The starting design was a 90-residue minibinder with three helices, set against an SCP domain-containing protein from Papaver, possibly just one domain of it.

Target sequence: MKLIFLTVSALLVSVSPAQGTEYLNPHNAARVAVNDVSMIWSTVVAAFAQTYANQRISSCANTPPSGSTYGENIAYSPNSFFSASDAVARWVSEKDNYDRPANTCNPGTICTRYTQVVWNNSIQLGCARVTCAGNTGALVVCNYSPKGNIAGQVPYAV

Starting binder: EEFPDLDSPNKNNPEYVLEAFIEKLFEDIDEDDTEEEIKKKIKKYLKYFKKYVKKNGVEFGGITSLDENFDDFLDNLFLLYLQDYIEDLQ

This is the structural model for those sequences.
Amino acid sequence: MKLIFLTVSALLVSVSPAQGTEYLNPHNAARVAVNDVSMIWSTVVAAFAQTYANQRISSCANTPPSGSTYGENIAYSPNSFFSASDAVARWVSEKDNYDRPANTCNPGTICTRYTQVVWNNSIQLGCARVTCAGNTGALVVCNYSPKGNIAGQVPYAV
Amino acid sequence: EEFPDLDSPNKNNPEYVLEAFIEKLFEDIDEDDTEEEIKKKIKKYLKYFKKYVKKNGVEFGGITSLDENFDDFLDNLFLLYLQDYIEDLQ
């Protein structure tokens, strides 16, 4: 069993798979705070995130949206030690920019990464982390199913 | 013929299909297999899984943005699912 585990890990070319709990725990902590249902990990969604992140290794800093039907959060850092939990913490920090009564971001700010994290109807999470080419940073991609941030809808009930 | 028997309502369910091929892989792995032999067997069942998915049109919901990279997606999916399966055994 140990040999097959090492063999599988070696076949995953770009990066050691991020543990789902490192992504799920901070997502679900933020969701519990607003009375949302906790997300579950989806290996299918994670495989999508991994595949997209792998395509971006040579140009991490300029990573565009994947164009998928999943919800999506992307984080880049020039720090190659930038972790899964660092990425999720960054997205959750946009809570300070979000005005829930108005359902708007505060003027001149971005809040949509936070609203996707706490989007009630998004129930499956899958994420990946890659080290960028030449050790120039790290890229984290999370995808959400169903997609959140639907125009005219709110992320959670009050 | 080397494909698992998938004659139930689960035959197009991606998680069921993945589990079936991974179970077949474990049936084929020998206690004495070397790392090289294990790699060959993993690649063998990965190839069977991809063949089944393409032949039977197993759908993964909304994954049309990967067109030319769909083969890579199936590779990553199988290997990630296999890794999760192994971790659950420990």

Every structure and outcome described here was computed, and none was measured.

The binder sat across two parts of the target. Its first two helices and the end of its third gathered around the greasy N-terminal stretch, from target M1 to L12. Binder F73, L77, L80 and Y81, also on the third helix, lay along the target helix carrying T43, V44, A47 and F48, joined by F60, I63 and L66 from the preceding binder loop. Binder N76 and D84 made hydrogen bonds to target T51 and T43, respectively.

Each design changed the binder of the running best, and changes were carried forward only if they improved on it.

## Design 1: F26G and I38V

With F26G and I38V, the predicted affinity for the target stayed about where it was. Glycine in the first helix gave up the phenylalanine's contacts with target M1 and I4, while valine in the second still reached target L3, I4 and T7. The ring therefore seemed dispensable, but the starting design remained the running best.

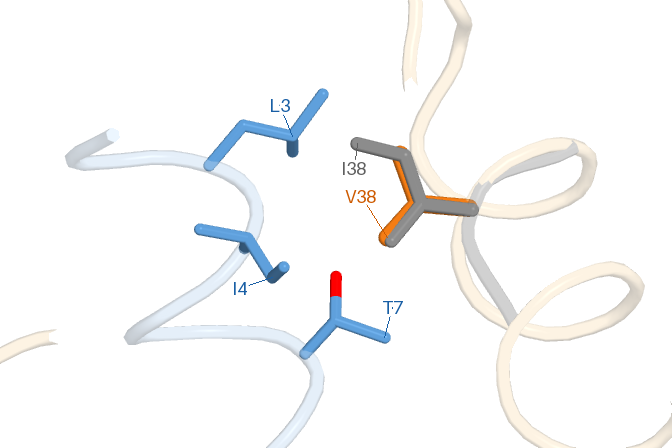
I38V beside target L3, I4 and T7, with the old side chain gray, the new one orange and target residues blue. In every panel, a dashed line is a polar contact in that particular model; a bond that most other predictions lack is treated as absent in the text.

## Design 2: E35K and L77E

With E35K and L77E in place, the binder was predicted to fall far short of the running best. E35 had rested against target L3, and L77 against target T43, V44 and A47, but the variant could not be placed reliably. Burying a carboxylate on that largely nonpolar patch was the likelier problem, although the charge reversal at 35 may have contributed.

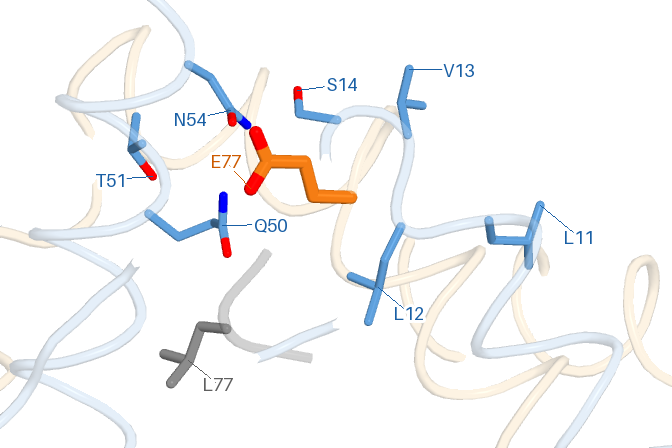
L77E laid onto the earlier pose, with target L11, L12, Q50 and T51.

## Design 3: F60N and L66I

The changes F60N and L66I sharply weakened the computed affinity. In the binder's loop, F60 had covered target V44 and L66 had touched target F48 and T51. No dependable arrangement emerged afterwards. Trading a ring for a small amide was the more drastic change, but isoleucine's different branching could also have disturbed the loop.

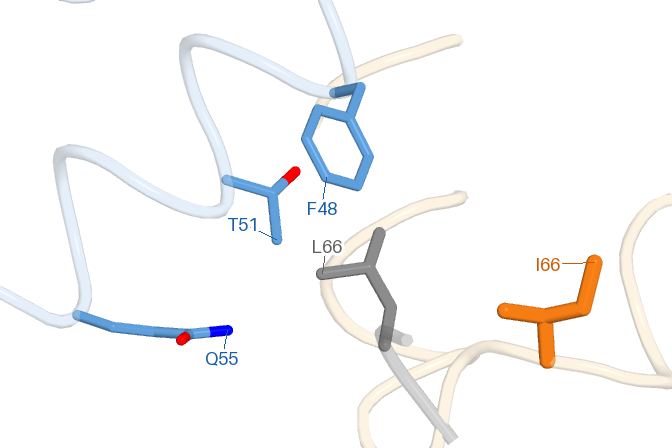
L66I superimposed on the earlier pose, near target F48, T51 and Q55.

## Design 4: E35Y and L89Y

With E35Y and L89Y, the modelled affinity hardly moved. Y35 kept the contact with target L3 and extended to T7, while Y89 lay against target M1 as the leucine had. Both sites apparently had room for a ring, with no net benefit, and neither change was kept.

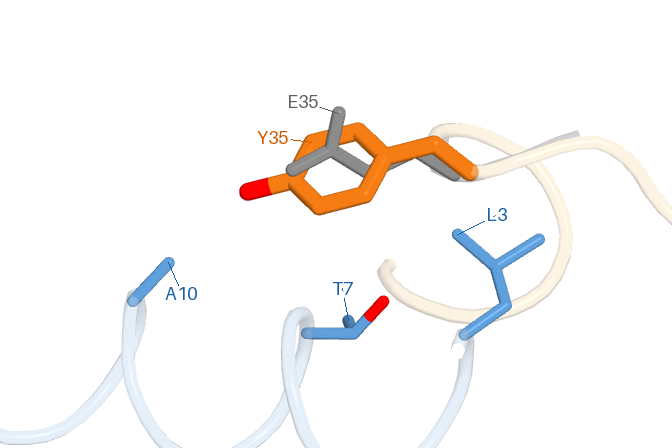
E35Y alongside target L3, T7 and A10.

## Design 5: L77F and L80A

Carrying L77F and L80A, the binder was expected to underperform the running best by a wide margin. Both leucines had met target A47, with L77 also covering target T43 and V44, and the variant had no convincing position on the target. A rigid ring may have crowded one site, or alanine left a hollow at the other.

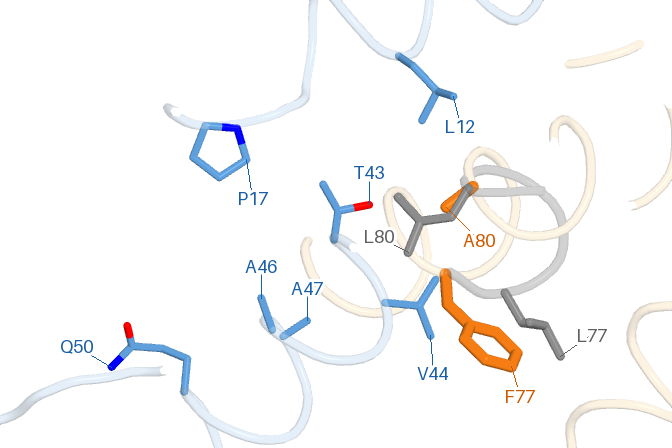
L77F and L80A with target T43, V44, A46 and A47.

## Design 6: G61D and N76V

Together, G61D and N76V improved the predicted affinity. G61 had only grazed target Y70, whereas D61 lay against it and hydrogen-bonded to target Y70 and S145. V76 gave up the asparagine's hydrogen bond to target T51 and settled against target A47 and Q50.

An aspartate suits hydroxyl partners, and valine suits the methyl group of an alanine, so either change or both could explain the gain. This design became the running best.

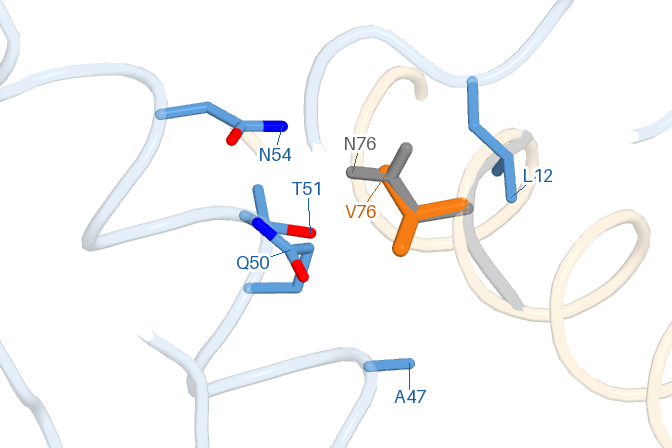
N76V among target L12, A47, Q50, T51 and N54.

## Design 7: E15Q and F60Y

With E15Q and F60Y, the computed affinity fell steeply. Binder E15 had made no consistent contact, while F60 had sat on target V44, and the variant's placement was uncertain. As with asparagine earlier, a polar group at 60 may have been unwelcome beside the valine, though neither substitution was made alone.

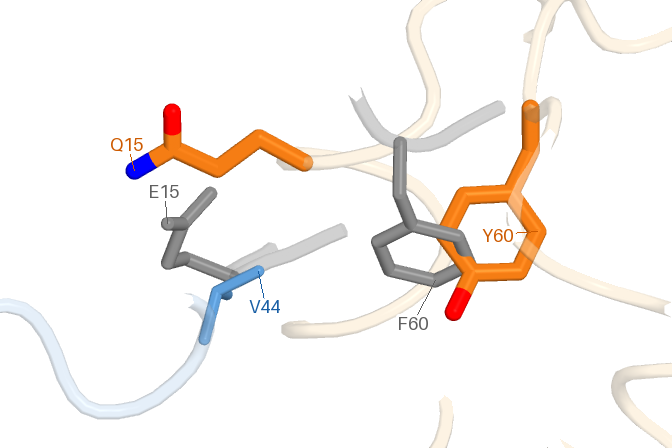
E15Q and F60Y laid onto the earlier pose, with target V44.

## Design 8: N69S and F73L

With N69S and F73L in place, the binder was predicted to underperform the running best. In that design, loop residue N69 had hydrogen-bonded to target Q55, but the shorter serine only brushed target T51 and Q55. L73 kept the phenylalanine's contact with target F48 and exchanged A47 for T51. Binder L80 picked up target T43, which apparently did not make up for the lost hydrogen bond or ring.

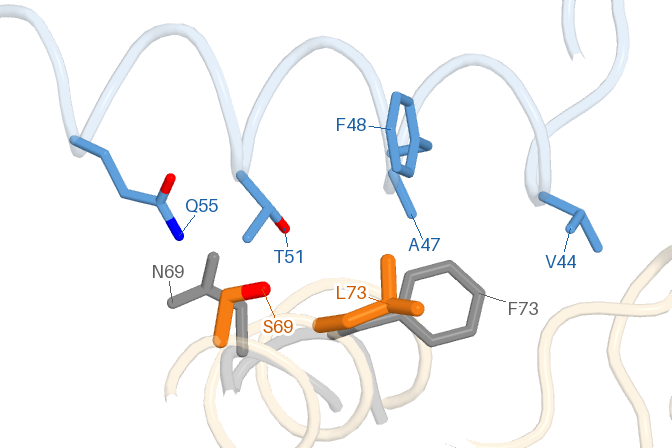
N69S and F73L with target A47, F48, T51 and Q55.

## Design 9: F73V and Y81N

The pair F73V and Y81N greatly weakened the modelled affinity. F73 had covered target A47 and F48, and Y81 had leaned on target T43. Shrinking both probably stripped too much packing surface from the third helix, although the new complex was too uncertain to show its contacts.

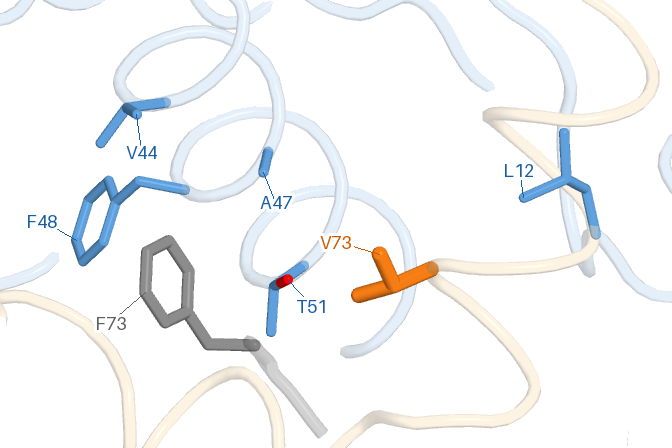
F73V superimposed on the earlier pose, with target V44, A47, F48 and T51.

## Design 10: F73W and Y81F

With F73W and Y81F, the expected affinity dropped heavily. Both sites stayed aromatic, yet no reliable complex was found. Tryptophan may have been too bulky against target A47 and F48, which would fit a narrow size preference at 73. Losing the tyrosine hydroxyl near target T43 could not be excluded as a cause.

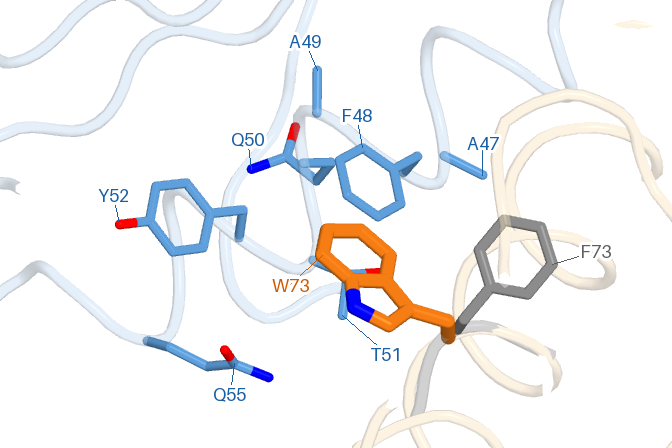
F73W laid onto the earlier pose, near target A47, F48, T51 and Y52.

## Design 11: L77M and E87I

With L77M and E87I, the binder was computed to bind less well than the running best. M77 held on to target V44 and A47 but lost T43, while I87 packed against target F5, which the glutamate had scarcely reached. Branched leucine may have filled its site better than flexible methionine, and the added contact at 87 did not rescue the design.

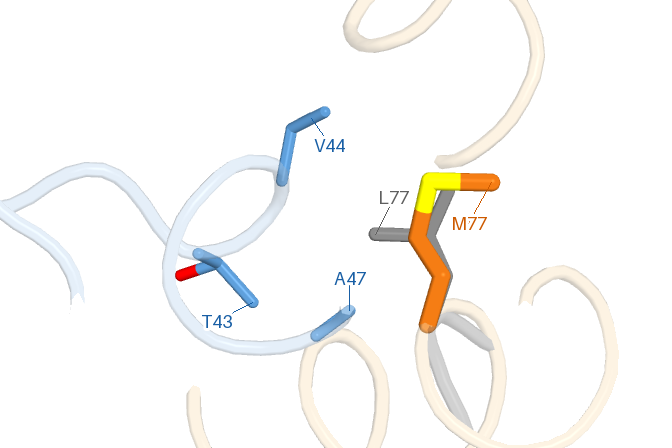
L77M against target T43, V44 and A47.

## Design 12: K39L and D84E

The changes K39L and D84E improved the predicted affinity. L39 touched target T7 and L11 as the lysine had, and E84 retained the hydrogen bond to target T43, so the contacts alone did not explain the result. Leucine may have been a better neighbour for the greasy target helix, or the longer glutamate may have reached the threonine more comfortably. Both changes passed into the new running best.

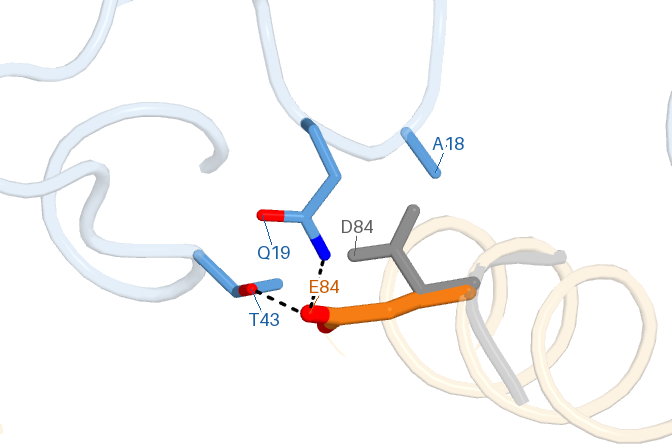
D84E with target A18, Q19 and T43.

## Design 13: N12F and N69F

With N12F and N69F, the modelled affinity fell a long way. Binder N12 had no lasting contact with the target, whereas N69 had hydrogen-bonded to target Q55. A phenylalanine side chain cannot make that bond, which offered one explanation for the variant's lack of a well-defined position.

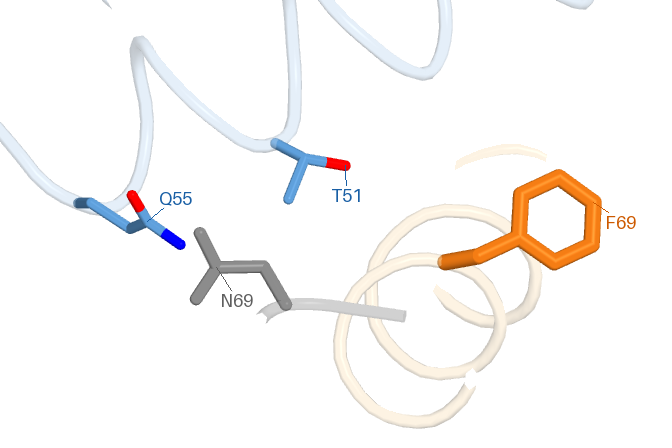
N69F superimposed on the earlier pose, beside target T51 and Q55.

## Design 14: V76F and E87R

With V76F and E87R in place, the binder was predicted to trail the running best badly. V76 had fitted against target A47 and Q50, and E87 had by then come to rest on target A18. The new contacts could not be established. A ring at 76 may have wedged the helices apart, though the charge reversal at 87 was another candidate.

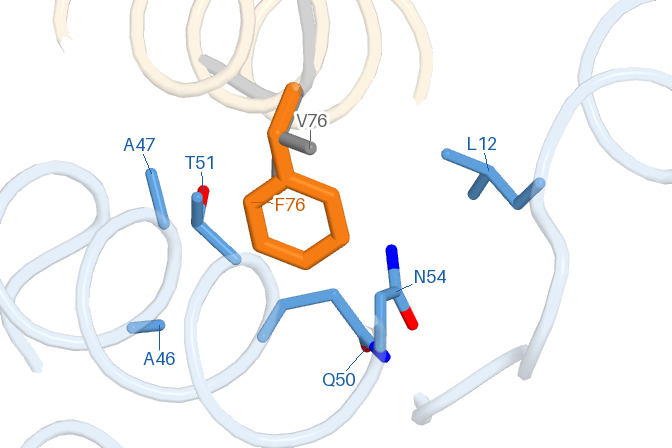
V76F laid onto the earlier pose, among target L12, A47, Q50 and T51.

## Design 15: E2D and N69F

The pair E2D and N69F severely weakened the computed affinity. Binder E2 had made no regular contact, and F69 again removed the amide that bonded to target Q55, with no trustworthy complex resulting. Two large losses with different partner changes pointed towards N69F, without strictly isolating it.

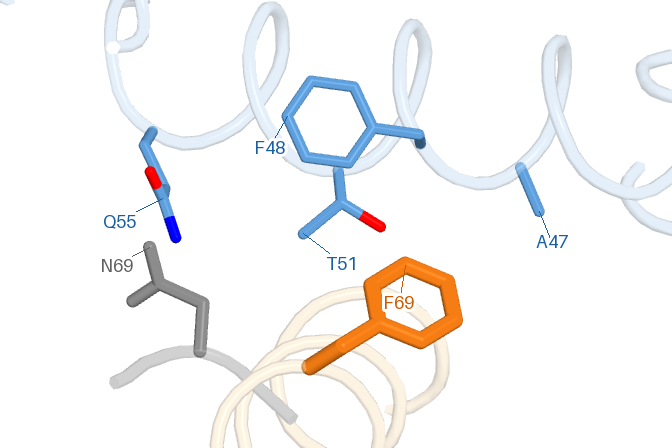
N69F with target A47, F48, T51 and Q55.

## The final binder

The best design overall was design 12, which carried K39L, G61D, N76V and D84E. It was predicted to bind better than the starting design, and its interface was modelled with confidence.

Final binder: EEFPDLDSPNKNNPEYVLEAFIEKLFEDIDEDDTEEEILKKIKKYLKYFKKYVKKNGVEFDGITSLDENFDDFLDVLFLLYLQEYIEDLQ

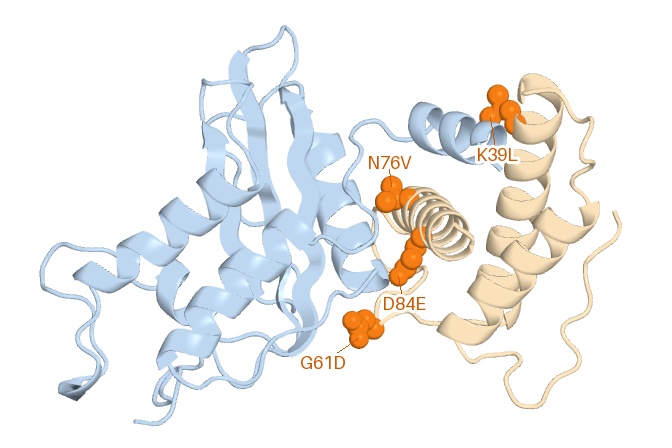
The whole final complex, with the target pale blue, the binder pale orange and the side chains changed from the start as orange spheres.

The predictions favored closely fitted nonpolar side chains against the target helix running from T43 to Q55. In the binder, that meant phenylalanine at 60 on target V44, phenylalanine at 73 on target A47 and F48, a compact valine at 76, and leucines at 77 and 80, with Y81 beside target T43. Around this core they favored polar partners: binder D61 for target Y70, binder N69 for target Q55, and binder E84 for target T43. Because changes came in pairs, each individual preference remained an inference.

Along the target's N-terminal stretch, the favored surface was mostly hydrophobic, including binder I38, L39, I42, L82 and I86. This side appeared more forgiving, accepting smaller residues at binder 26 and 38 and tyrosines at 35 and 89. The changes the predictions argued against lay mainly in and around the binder's core interface: added polarity at 60, a smaller or larger residue at 73, a bulky ring at 76, a charge or a different shape at 77, and loss of the hydrogen-bonding amide at 69.